# Side-chain swaps in a minibinder against a Roadblock/LAMTOR2 domain

The target was a Roadblock/LAMTOR2 domain-containing protein.

Target sequence: MTPSTAPIYQTRTCTPESLRTLASFLELALDEGKSVVVMRIGKQVRSVYVGNPSGALEDLTDSGVVDAFQADEMLVLTRLGLNRITADGQHYRFIRSVRYIADRQVVVFTPI

Starting minibinder: MTLEEVFQRAKALVEEFNRKNKRKYLRIRKEEEVTPGGTEREFEITRVQDPEDLITIYVSEQTSDEEIEEKLSQLKRLLSLLAAN

All structures and binding changes described here were computed predictions, not measurements.

## The second and third strands

Round 1 applied Glu44Phe + Glu52Phe to the starting binder, and predicted binding moved upward. On the third strand, Glu52 had formed a salt bridge with target Arg96 and rested against target Val98; Phe52 traded the bridge for packing with target Gln105. On the second strand, Glu44 had no steady partner, and Phe44 only grazed target Arg40. Neither swap could yet be credited alone. Both entered the template, the best design so far, on which each new variant was built.

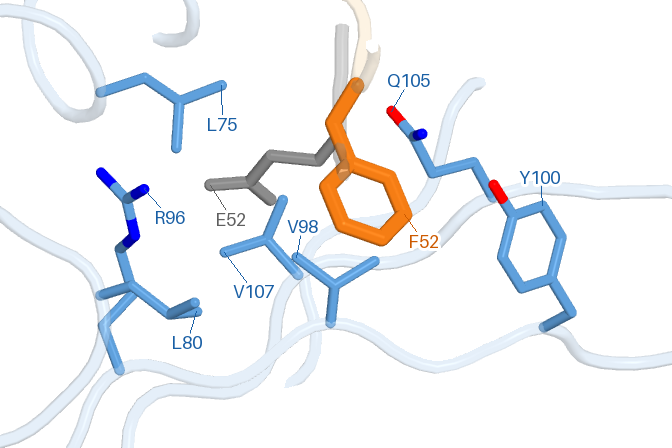
Glu52Phe near target Arg96, Val98 and Gln105, with the old side chain gray, the new one orange and target residues blue. Each close-up shows one of several predicted models, with close polar atoms joined by dashes; the text goes by what most predictions agree on, which may be fewer bonds.

In round 2, Phe52Tyr left the modelled complex about as strong as before. Tyrosine kept the contact with target Val98 but not Gln105, and its added hydroxyl brought no evident benefit. The template kept Phe52.

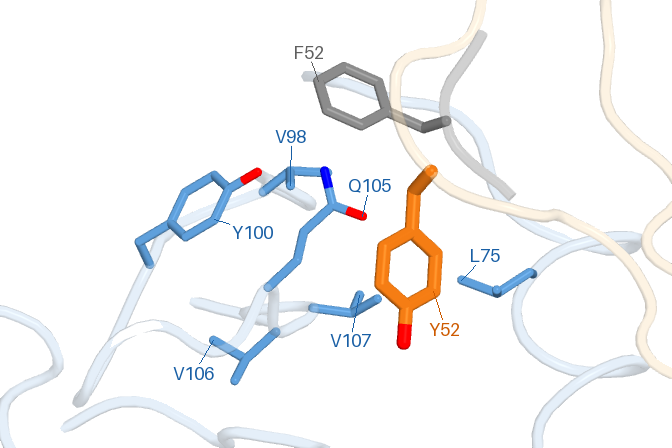
Phe52Tyr with target Val98, Tyr100 and Gln105.

With Ile55Leu in round 3, binding was predicted to be poorer. Ile55 had leaned on Val76 in a target helix, whereas leucine lay against target Asp72. Since both side chains are hydrophobic and equal in size, shape probably mattered: isoleucine branches next to the backbone, which generally suits a strand. Ile55 stayed.

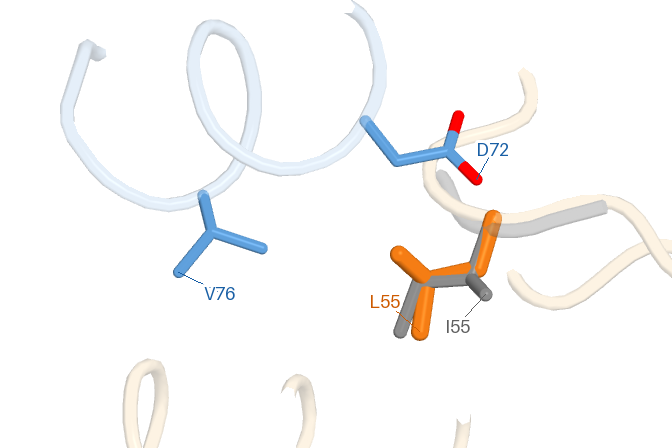
Ile55Leu beside target Asp72 and Val76.

Following Phe52Trp + Leu54Glu in round 4, the binder was expected to bind more weakly. Trp52 still covered target Val98 and made a backbone hydrogen bond to Gln105. Leu54 had nestled against target Leu75 and Val76, but Glu54 only brushed Asp72. Placing a carboxylate by this hydrophobic patch was the likelier culprit, though it was not tested alone. New salt bridges elsewhere did not compensate, and the pair was dropped.

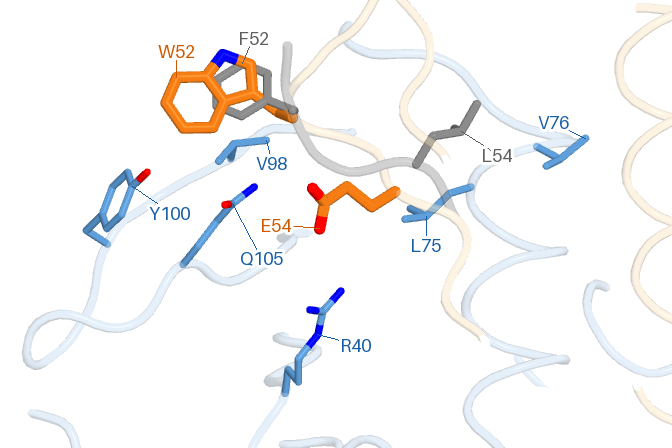
Phe52Trp + Leu54Glu with target Leu75, Val76, Val98 and Gln105.

For the Tyr58Gln variant of round 5, expected binding was weaker than the template's. Both residues, farther along the third strand, lay against target Lys43, so the contacts alone did not explain the loss. A flat ring may cover the hydrocarbon stem of lysine better than a slender amide side chain does.

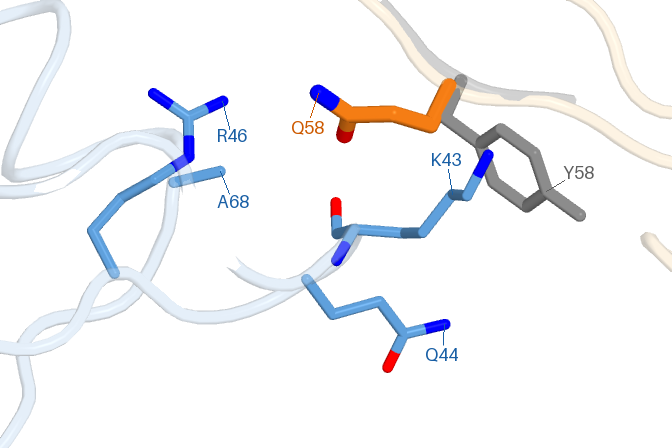
Tyr58Gln near target Lys43, Gln44 and Arg46.

Tyr58Arg, in round 6, was unfavorable for predicted binding. Arginine scarcely reached target Lys43, where tyrosine had packed. The missing ring again offered an explanation, perhaps compounded by repulsion between positive charges. Tyr58 remained after both rounds.

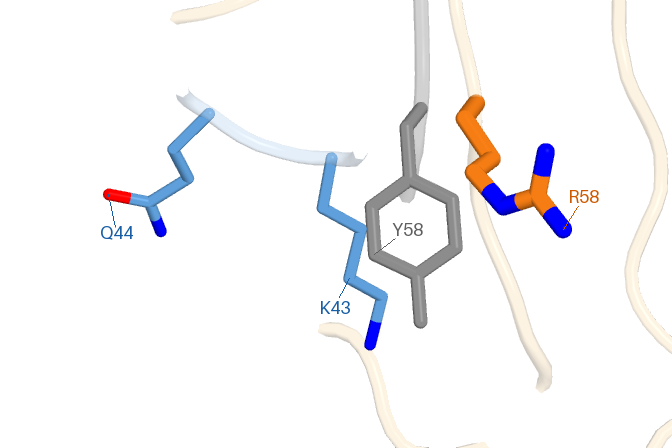
Tyr58Arg beside target Lys43 and Gln44.

## The third strand and the second helix

Round 7 tried Leu54Lys + Glu67Val, and modelled binding fell relative to the template. Lys54 made only glancing contact with target Asp72 and Leu75, giving up leucine's packing with Leu75 and Val76. On the binder's second helix, Val67 lost the faint contact that glutamate had made with target Gln44. Either charge at position 54 had now accompanied a loss, suggesting a need for a hydrophobic residue, although each came with a second swap. The template was unchanged.

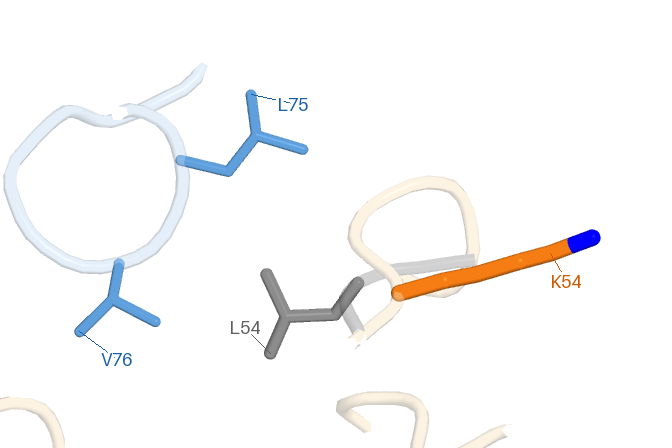
Leu54Lys with target Leu75 and Val76.

Owing to Ile55Lys + Leu78Ile in round 8, the predicted complex weakened greatly. Ile55 had met target Val76, while Leu78, on the second helix, had fitted against target Phe69, Asp72 and Glu73. The variant could not be placed reliably on the target, so its contacts were unknown. The new charge, the altered branching or both might have been responsible, and neither swap was kept.

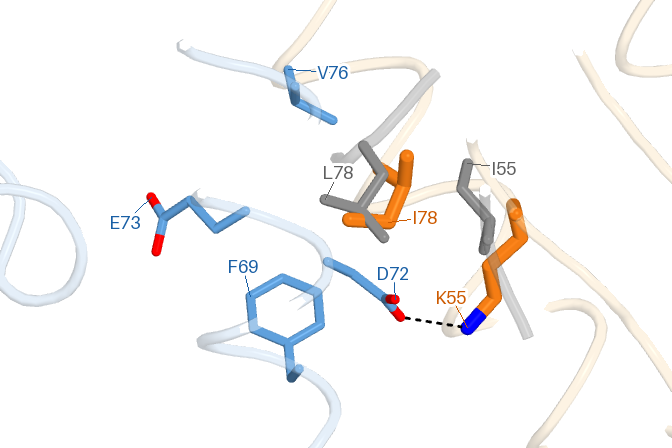
Ile55Lys + Leu78Ile with target Phe69, Asp72, Glu73 and Val76.

With Phe52Glu in round 9, binding was predicted to be comparable. The restored glutamate lay against target Leu80 and Val98 instead of Val98 and Gln105, without regaining its bridge to Arg96. This variant differed from the start only by Glu44Phe, which pointed to that swap as the source of the gain in round 1. The template retained Phe52.

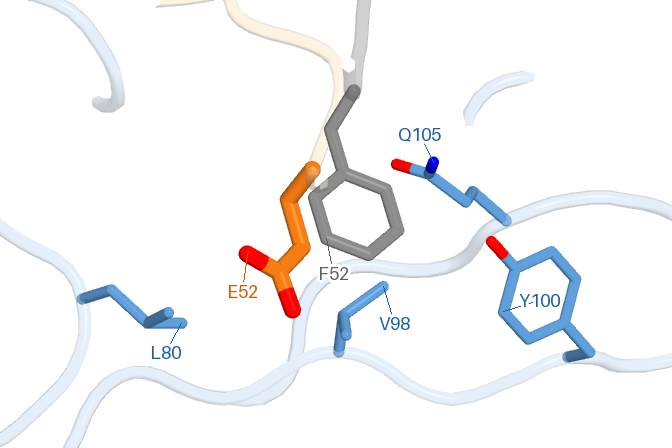
Phe52Glu near target Leu80, Val98 and Gln105.

Following Tyr58Trp in round 10, the binder was expected to hold about as strongly as before. Tryptophan rested on target Lys43 as tyrosine had. Set beside the glutamine and arginine variants, this suggested that an aromatic face was the useful feature. Tyr58 stayed.

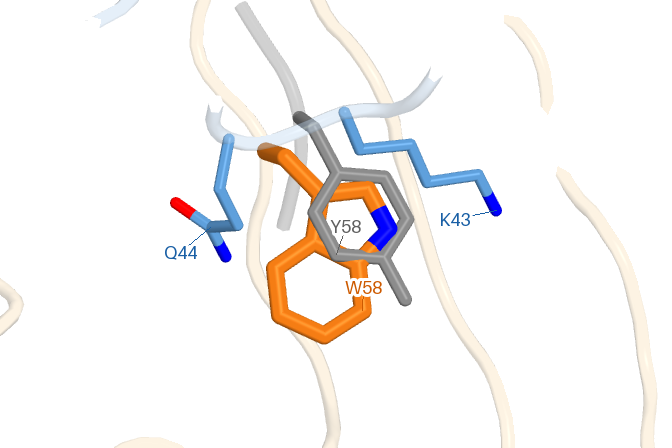
Tyr58Trp beside target Lys43 and Gln44.

For Leu81Arg + Leu82Trp in round 11, expected binding was weaker than the template's. In the second helix, position 81 shifted from target Glu73 to Leu77, and the arginine formed no salt bridge. Trp82 kept leucine's contact with target Val76. Elsewhere some contacts appeared, but binder Glu40 lost its bridge to target Lys43. The larger residues may have shifted the binder's seating, and both were discarded.

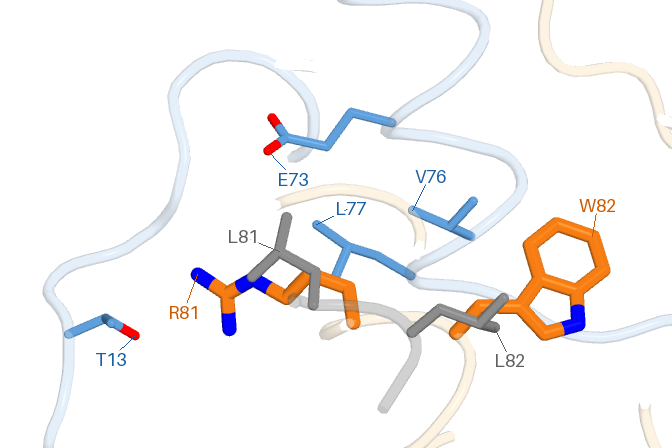
Leu81Arg + Leu82Trp with target Glu73, Val76 and Leu77.

Thr56Trp + Leu78Lys, in round 12, was strongly unfavorable for predicted binding. Thr56 had hydrogen-bonded to target Arg46 and, through the backbone, to Asp72, while Leu78 had sat against the target helix. No dependable arrangement emerged for the variant. Crowding by tryptophan and burial of lysine's charge were both plausible causes, and the template stood.

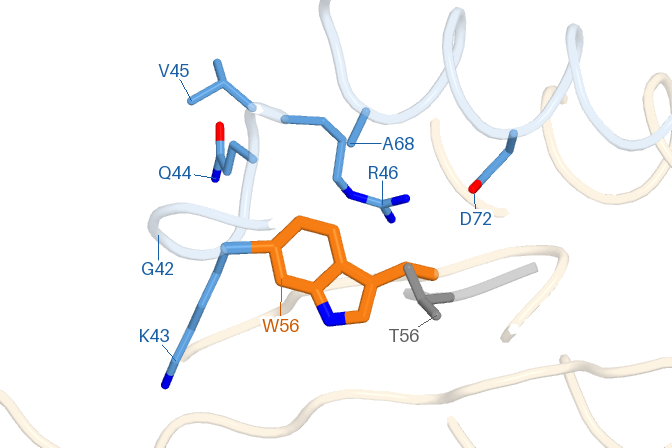
Thr56Trp among target Lys43, Arg46, Ala68 and Asp72.

Round 13 made Ile55Tyr alone, and computed binding dropped steeply. Isoleucine had rested on target Val76; with tyrosine, the binder's position became uncertain. Together with the leucine variant, this implied a site sensitive to both size and shape. Ile55 was retained.

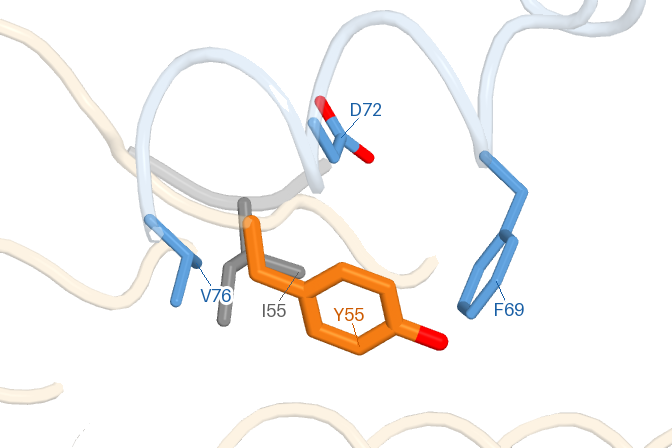
Ile55Tyr near target Phe69, Asp72 and Val76.

## Around the loop between the second and third strands

Owing to Arg47Ile in round 14, the modelled complex strengthened. Neither residue at this second-strand position touched the target steadily. Arg47 had, however, been close to target Arg96 in the starting design, so removing its charge may have eased repulsion. Elsewhere, binder Glu42 replaced Glu40 in bridging to target Lys43, binder Phe44 settled against that lysine, and binder Ile55 gained contact with target Asp72. This variant became the template.

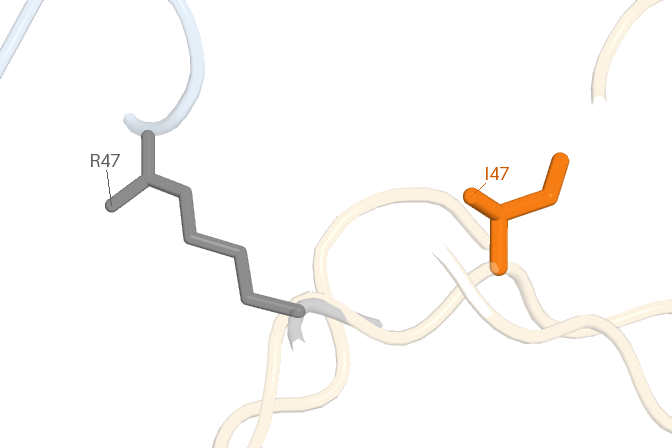
Arg47Ile, with the old binder laid onto the new pose and no target residue near enough to draw.

When Phe52Glu was made on this template in round 15, binding was predicted to be better. Phenylalanine had touched only target Val98, whereas glutamate added Leu80 and a salt bridge to Arg96. The same swap had been neutral in round 9, with binder Arg47 present. That arginine had perhaps competed for the carboxylate, showing how a swap's value can depend on its neighbors. Glu52 was carried forward.

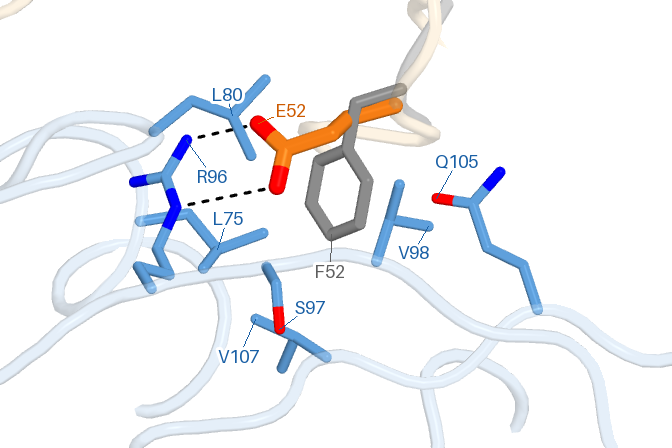
Phe52Glu with target Leu80, Arg96 and Val98.

Following Pro51Ile + Asp53Leu in round 16, predicted binding was about as strong as before. Leu53 kept aspartate's backbone hydrogen bonds to target Arg40 and Gln105 and added packing with Arg40 and Ile41. In the binder's loop, Ile51 preserved a backbone bond to target Gln105 but lost proline's contact with Leu80. A gain and a loss may have cancelled, and neither swap was adopted.

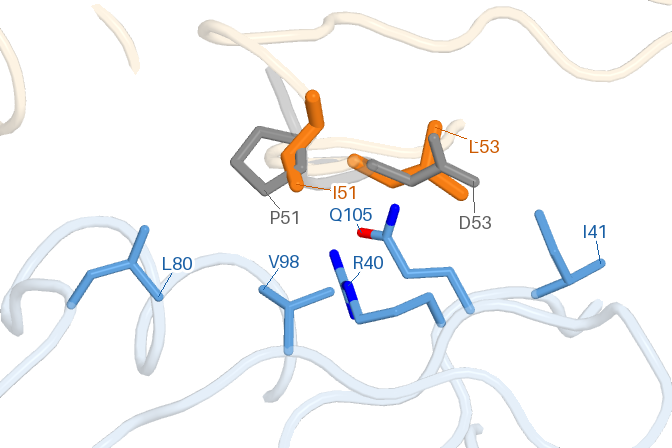
Pro51Ile + Asp53Leu with target Arg40, Ile41, Leu80 and Gln105.

For Thr46Met + Asp53Ile in round 17, expected binding was stronger than the template's. Ile53 preserved the backbone bonds and added packing with target Ile41, which Met46 also grazed; Thr46 had lacked a steady partner. Covering this hydrophobic loop residue plausibly helped, though the swaps were not separated. Binder Pro51 and Ile55 lost their contacts with target Leu80 and Val76, respectively, so those seemed dispensable here. Both swaps joined the template.

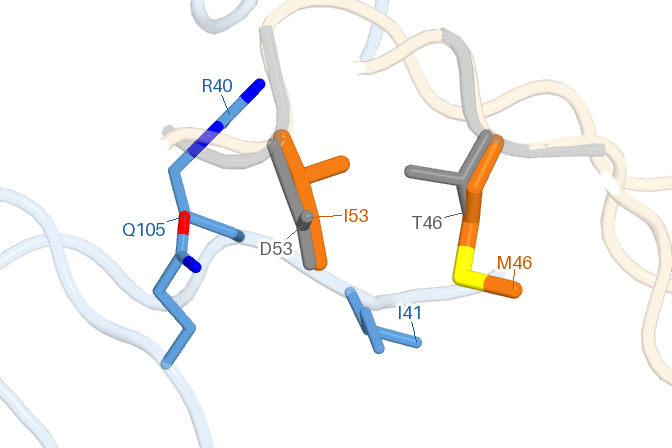
Thr46Met + Asp53Ile beside target Arg40, Ile41 and Gln105.

Thr35Ser + Ile53Pro, in round 18, was highly unfavorable for predicted binding. Binder loop position 35 had no steady contact before or after. Pro53 kept the backbone bond to target Arg40 but lost the one to Gln105, along with the packing against Ile41 and Gln105. Binder Phe44 and Pro51 also lost contacts. Proline lacks a backbone NH and tends to distort strands, making it the probable cause. The pair was rejected.

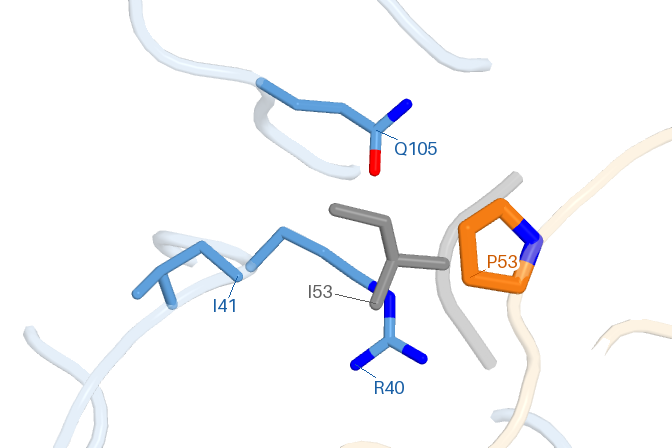
Ile53Pro with target Arg40, Ile41 and Gln105.

## The whole interface

The best design came from round 17 and differed from the start by Glu44Phe + Thr46Met + Arg47Ile + Asp53Ile. Its predicted binding was far better than the starting binder's, and its interface was modelled with confidence.

Final sequence: MTLEEVFQRAKALVEEFNRKNKRKYLRIRKEEEVTPGGTEREFFIMIVQDPEILITIYVSEQTSDEEIEEKLSQLKRLLSLLAAN

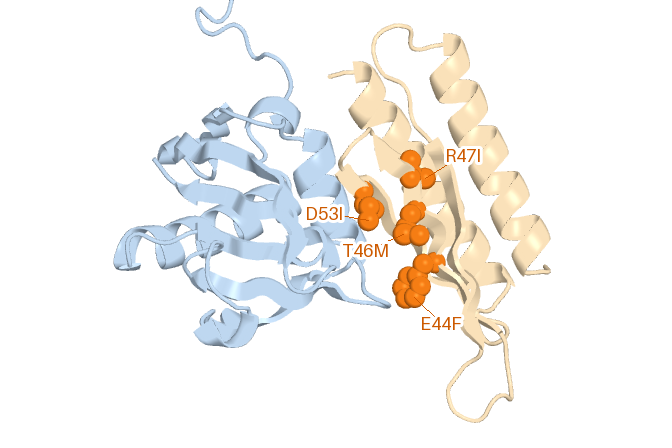
The final complex, with the target pale blue, the binder pale orange and side chains that differ from the start as orange spheres.

The predictions favored a binder whose third strand carried the interface, with backbone hydrogen bonds to target Arg40, Arg46, Asp72 and Gln105. Along that strand, they favored glutamate at 52 for target Arg96 once binder Arg47 was gone, isoleucine at 53 (tested with Met46) against target Ile41, leucine at 54 against target Leu75, and isoleucine at 55. A small, hydrogen-bonding threonine remained at 56.

Around target Lys43, the preferred arrangement had aromatic rings at binder positions 44 and 58 and a salt bridge from Glu42. On the second helix, Gln74 and Arg77 met target Phe69, and leucines at 78, 81 and 82 fared better than the paired replacements tried.

The predictions argued against arginine at binder position 47, leucine or tyrosine at 55, and loss of the ring at 58. Less certainly, because these swaps came in pairs, they also argued against charge at 54, 55 or 78, bulk at 56, and proline at 53.